Scientist: The target is bS16, a protein of the small ribosomal subunit, from Chloroflexota, and the binder is a 67-residue minibinder.

Target sequence: MLKIRLRRVGKKKNPSYRIVVAESSSPRDGAFIDWIGNYDPMVDPPSITVDQDKVAHWISNGAQPTDSVKQLLNSLETNGNAVESAE

Starting binder: QPLSRAELEQRLEDLLNFGRAFFREIKVPADGEGEEEAEDRKDNARNMRRILSRQIRQYRRAIAAAQ

This is the structural model for those sequences.
Amino acid sequence: MLKIRLRRVGKKKNPSYRIVVAESSSPRDGAFIDWIGNYDPMVDPPSITVDQDKVAHWISNGAQPTDSVKQLLNSLETNGNAVESAE
Amino acid sequence: QPLSRAELEQRLEDLLNFGRAFFREIKVPADGEGEEEAEDRKDNARNMRRILSRQIRQYRRAIAAAQ
């Protein structure tokens, strides 16, 4: 089953995350299929960036966001840091 | 530009909703998790709790100061 979930990056005292599509059987911080965004809680307001076209693409292909990712996406709709197109 | 009270309350609500989901998820050990992976997960949870708690307090203070 495909999931859209947070993958930890950065140092132990500096939590930072990629938003990734991965198999549910893959290790939480292991291999992933696609890198679709970033979450940086260290800044205020927290930085949330996602490629909305990729989100829509993977959801239409059956990927399931975890509850934490759902909350990040909801925050973008209401307060958000807009995602610019990939360069 | 300063945020309205309603905007501050929405940011607080989003932060609380995210925290509840995140900490529920990070409490679950990975299948086949070793001791180093368990320590990393616990450190990550501890650091995230510190960061989110600080932000939650800041928004609560800002809401209390707003009309």

What is the site like?

Colleague: Two binder helices lie across the target's hydrophobic L6, Y17, Y39, P41 and L72, with basic R8, K12 and R28 nearby and a helix beginning around D67. The structures and outcomes are all computed: a prediction, not an experiment, decides how each design fares against the working design, the best so far.

Scientist: Briefly, what does R50N do to binding?

Colleague: It has no predicted effect. Binder R50, on the second helix, only grazes target K13, and asparagine makes no lasting contact, so there seems little to lose. We keep the starting design.

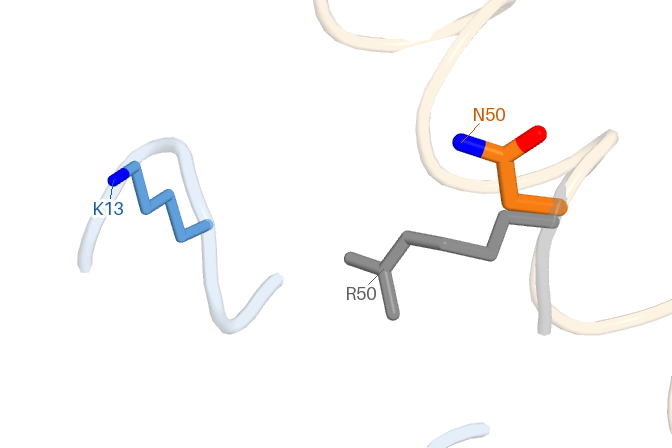
R50N near target K13, with the old side chain gray, the new one orange and target residues blue. Each close-up shows one of several predicted models, with close polar atoms joined by dashes; some don't hold up in repeat predictions, and the text doesn't count them.

Scientist: How does I51M/Q58F affect the favourability of binding?

Colleague: It is predicted to go down. Methionine rests against target P15, P41 and M42 just as isoleucine does, while F58 gives up a faint contact with target D44. Binder Q55 loses its hydrogen bond to the target's V43 backbone, and binder Y59 its bond to D44. Those losses may explain the decline, but I can't assign it to either mutation.

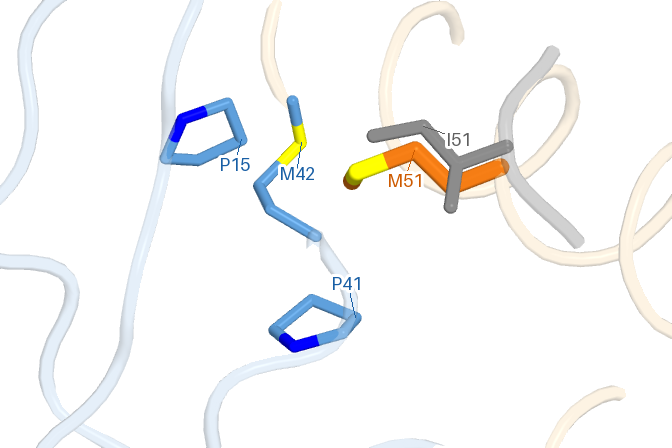
I51M with target P15, P41 and M42.

Scientist: Tell me whether E25T affects binding.

Colleague: It seems to: predicted binding weakens sharply, with no reliable placement of the binder. Binder E25, on the first helix, hydrogen-bonds to target S68 and the backbone of D67 and S68. A carboxylate suits the exposed amides at the start of a helix, even beside acidic D67. Short, neutral threonine probably cannot provide that cap.

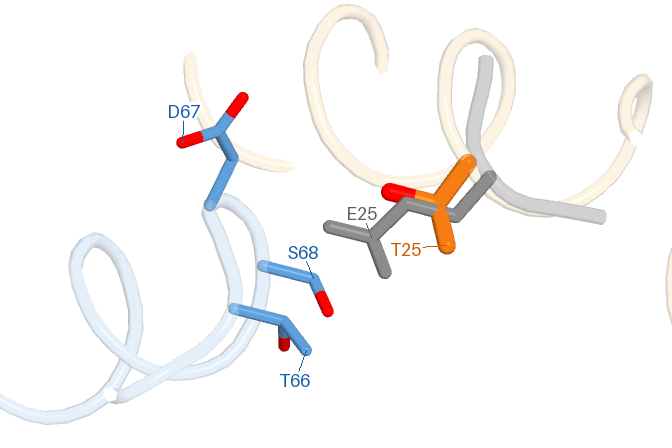
E25T with target T66, D67 and S68.

Scientist: What do you predict for complex formation with Q10K?

Colleague: It should be essentially unaffected. Either side chain leans on target T78, and the loss of binder D14's hydrogen bond to T78 has no evident cost. This edge looks tolerant, but the mutation isn't kept.

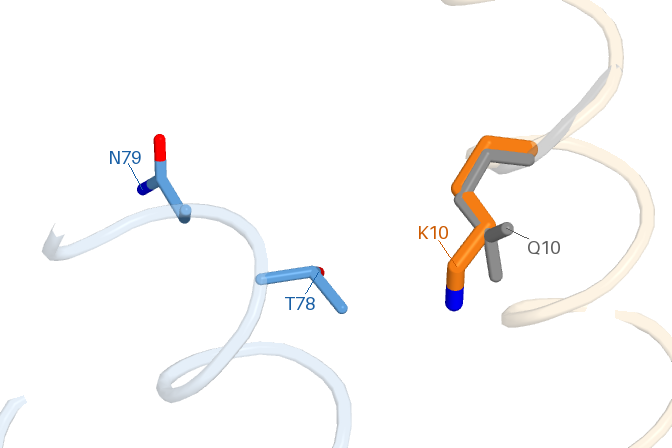
Q10K with target T78 and N79.

Scientist: I only have budget for variants that improve binding. Does F18Q qualify?

Colleague: It doesn't; predicted binding falls steeply, and the complex becomes uncertain. Binder F18 nestles among target L6, Y39, S68, Q71 and L72. Polar glutamine presumably cannot replace the ring in that largely hydrophobic pocket.

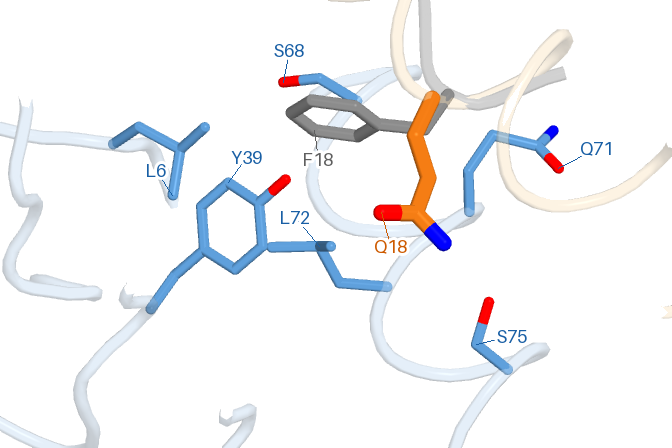
F18Q laid onto the earlier design's pose, with target L6, Y39, S68, Q71 and L72.

Scientist: Does F18D weaken or strengthen the association?

Colleague: It weakens it in the prediction, and the binder docks differently. Aspartate forms a salt bridge with target R18 and touches W35, away from the original pocket. Burying a charge there would be costly, so both substitutions suggest the pocket needs a hydrophobic occupant.

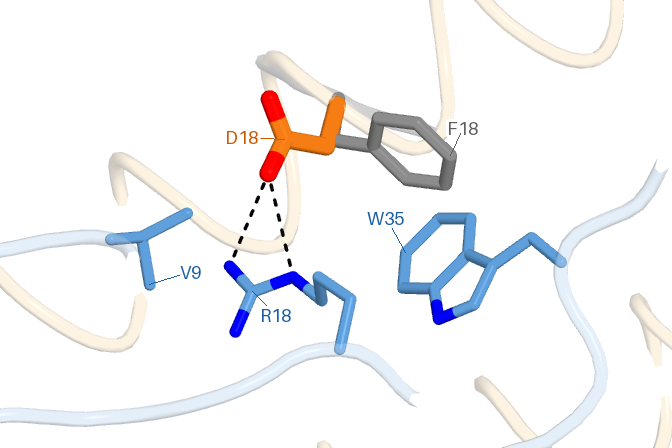
F18D with the old binder laid onto the new pose, showing target V9, R18 and W35.

Scientist: In brief, N44E and binding?

Colleague: It improves predicted binding. Binder N44, on the second helix, lies against target R8 and hydrogen-bonds to Y17. Glutamate keeps both contacts, presses against Y17 and adds salt bridges to R8 and R28. Binder D40 also switches from target K12 to R8. A longer, negative side chain appears to suit this basic patch, and this becomes the working design.

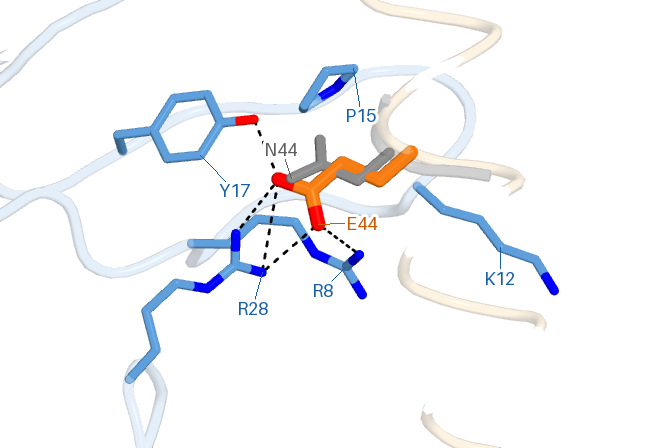
N44E with target R8, K12, Y17 and R28.

Scientist: What happens to the favourability of binding with D31P/Q58R?

Colleague: It is predicted to stay about level. Binder P31, in the loop, just brushes target S25. R58 gains a salt bridge to target D44, and binder D40 regains its bridge to K12. The contacts don't explain why this brings no benefit, and neither mutation is carried forward.

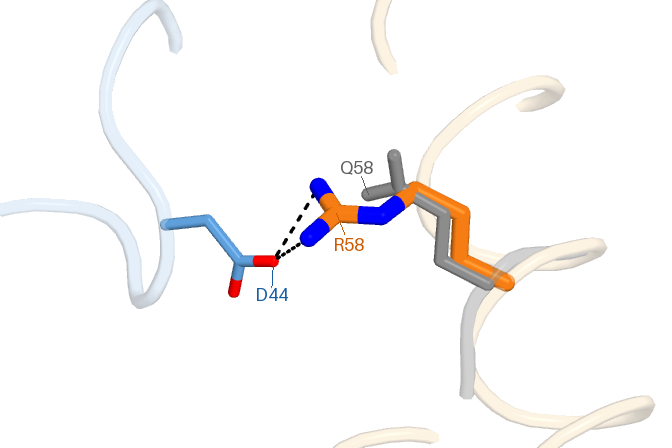
Q58R with target D44.

Scientist: Does R11F/D43W/E44Q/Y59L affect binding?

Colleague: It seems to: modelled binding is much weaker. Binder Q44 keeps the hydrogen bond to target Y17 but loses the bridges to R8 and R28. W43 trades a bridge to target K12 for packing against K12 and K13, L59 drops the bond to target D44, and position 11 shifts from target P45 to N79. Losing acids beside the basic patch is a plausible cause, though no mutation is isolated.

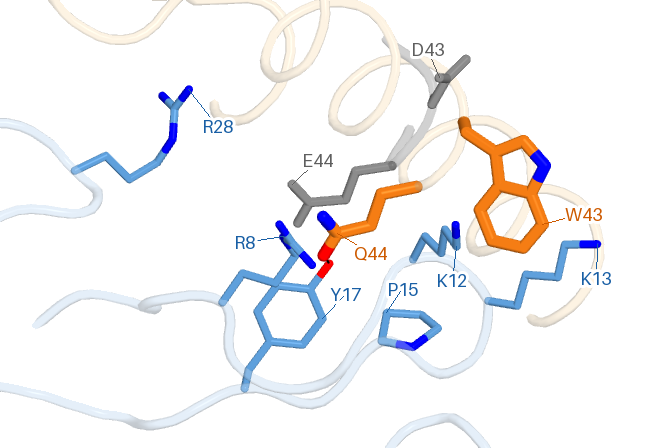
E44Q and D43W with target R8, K12, K13, Y17 and R28.

Scientist: Predict the outcome of A6R/E25W/E44A/N47V.

Colleague: Complex formation is predicted to be strongly disfavoured, and no dependable binding mode emerges. Binder A6 has no steady partner to lose. The other mutations remove the cap at target D67 and S68, the acid pairing with R8 and R28, and the amide that bonds to the K12 backbone. Given E25T, losing the cap might be enough, but the effects can't be separated.

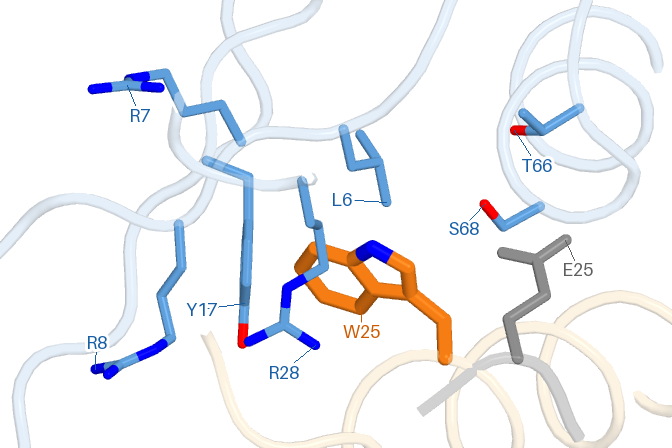
E25W with target L6, R8, Y17, R28, T66 and S68.

Scientist: Would F23L/I26M/D31P/Q55H earn a place in my budget?

Colleague: It would; predicted binding goes up. Binder H55 retains glutamine's hydrogen bonds to the backbone of target P41 and V43, and its ring adds packing against D44 and P46. Position 23 stays off the target, M26 skims target R28 as isoleucine does, and P31 skims S24. Elsewhere, binder L15 reaches target P46 and binder D40 bridges to R28. Histidine offers the clearest explanation, but the credit belongs to the set, and all four enter the working design.

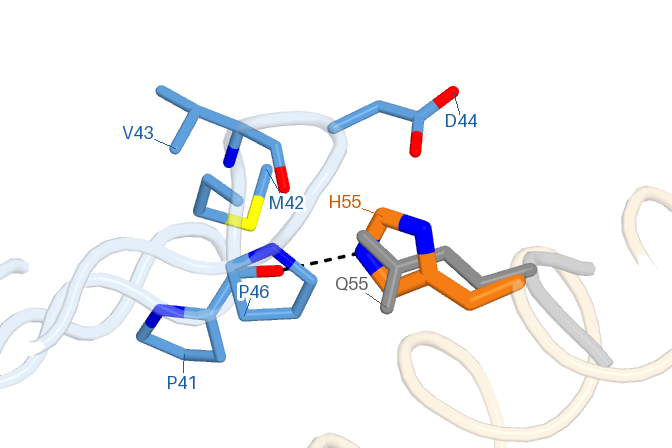
Q55H with target P41, M42, V43, D44 and P46.

Scientist: Is the association weaker or stronger with R41Q/N47Q?

Colleague: Weaker, as modelled. Binder position 41 loses a slight contact with target R28. The longer amide at 47 moves its backbone hydrogen bond from target K12 to K13 and touches P15. Binder D40 also loses its bridges to R8 and R28, which may be the real cost, whichever mutation causes it.

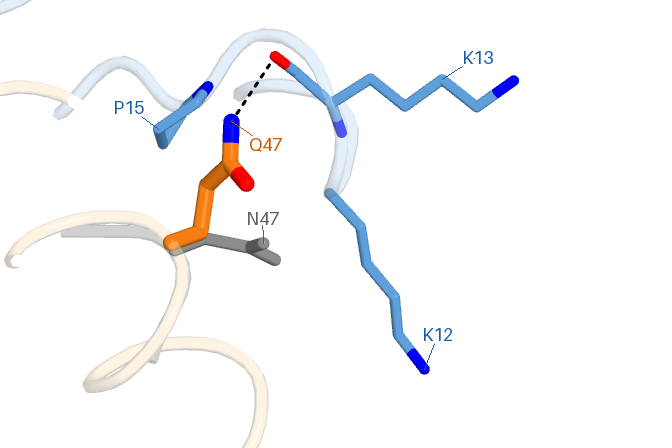
N47Q with target K12, K13 and P15.

Scientist: Briefly, F22E/E25F/M26K/D40N and binding?

Colleague: Predicted binding is badly impaired, and the binder's position is unresolved. F22E puts a charge where a ring covers target L6 and Y17, and E25F removes the helix cap. M26K brings a positive charge near target R28, while D40N neutralises a partner of R8, K12 and R28. Any of these could contribute.

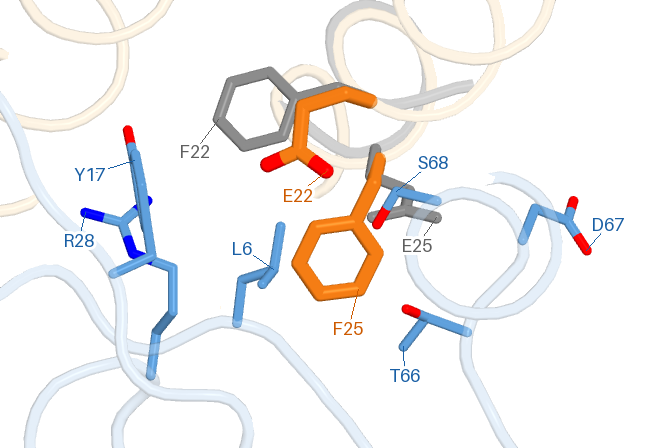
E25F and F22E laid onto the earlier design's pose, with target L6, Y17, R28, D67 and S68.

Scientist: How is the favourability of binding affected by P31I/D43Y?

Colleague: It is essentially unchanged in the prediction. Binder I31 loses a marginal contact with target S24, and Y43 lies along target K12 instead of forming a salt bridge. Binder N47 gains a bond to the K13 backbone, while D40 loses its bridge to R28. The acid at 43 looks dispensable, but the working design stands.

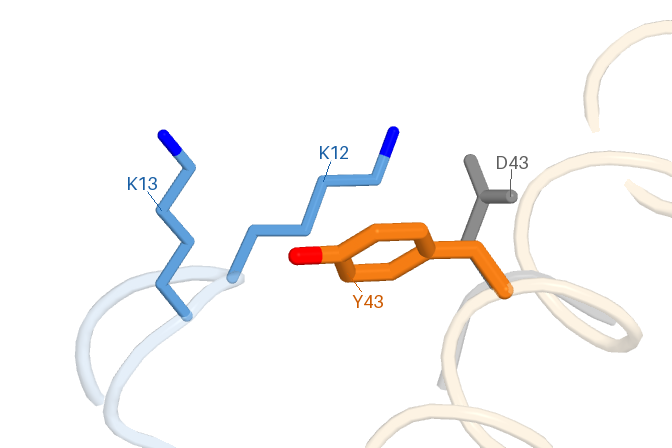
D43Y with target K12 and K13.

Scientist: Tell me whether E25D/A30G changes binding.

Colleague: It seems to: predicted binding improves. Binder D25 keeps the hydrogen bonds to target S68 and the backbone of D67 and S68, and adds one to T66. The shorter acid may fit the start of that helix more snugly. Position 30 has no steady contact before or after, though glycine could alter the loop, so aspartate's role remains an inference. Both join the working design.

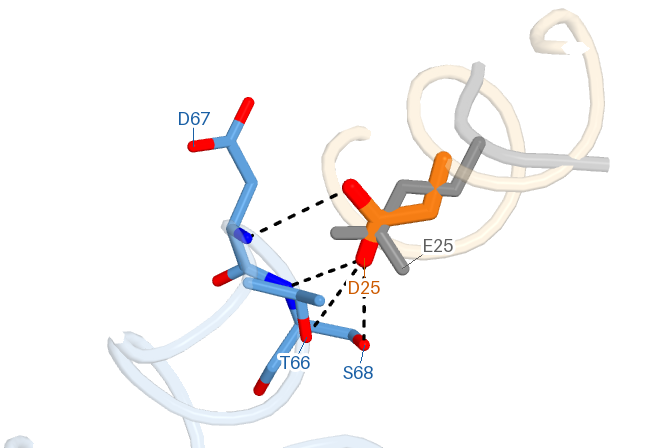
E25D with target T66, D67 and S68.

Scientist: What is the forecast for A21G/E44A?

Colleague: Complex formation is predicted to be strongly disfavoured. Binder A44 loses glutamate's contacts with target R8, Y17 and R28, and binder D40 loses its bridge to R28. G21 only grazes target D67, where alanine sits against it, and glycine may loosen the helix. Losing the acid fits the other results at 44, but glycine could share the blame.

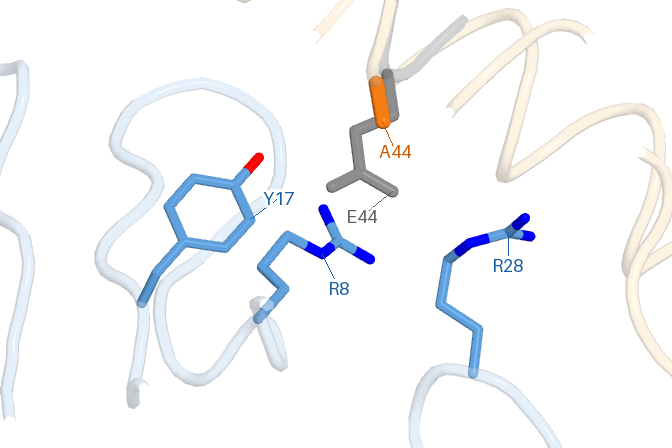
E44A with target R8, Y17 and R28.

Scientist: Which design is best overall?

Colleague: The one carrying F23L/E25D/I26M/A30G/D31P/N44E/Q55H. Its predicted binding is far better than the starting design's, and its interface is modelled with confidence.

Final sequence: QPLSRAELEQRLEDLLNFGRAFLRDMKVPGPGEGEEEAEDRKDEARNMRRILSRHIRQYRRAIAAAQ

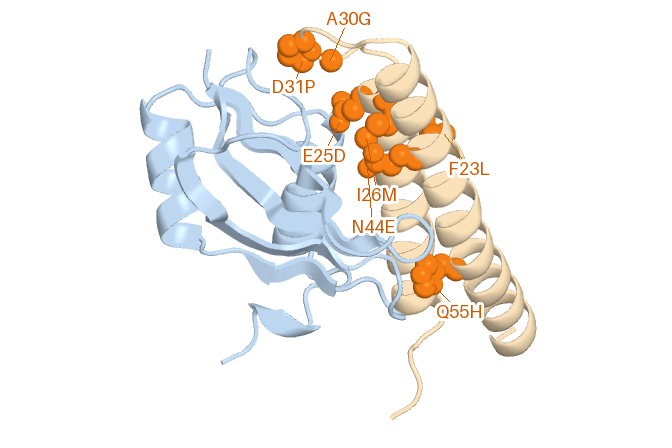
The final complex, target pale blue and binder pale orange, with side chains that differ from the start as orange spheres.

Scientist: So what does this target want from a binder?

Colleague: The predictions favour phenylalanine at binder position 18, in the pocket of target L6, Y39 and L72. They favour an acid at 25, possibly best as aspartate, capping the target helix at T66 to S68, and glutamate at 44, facing target R8, Y17 and R28.

With less direct evidence, they favour keeping binder D40 by the basic patch, N47 at the target's K12 backbone, and hydrophobic F22, M48 and I51 over target L6, Y17 and P41. Histidine at 55 suits the target's P41 to P46 loop.

The changes tried at binder positions 10, 43 and 50 can be tolerated, and a new salt bridge at the rim need not help. The predictions argue against polar residues at 18 and against removing the carboxylate at 25 or 44.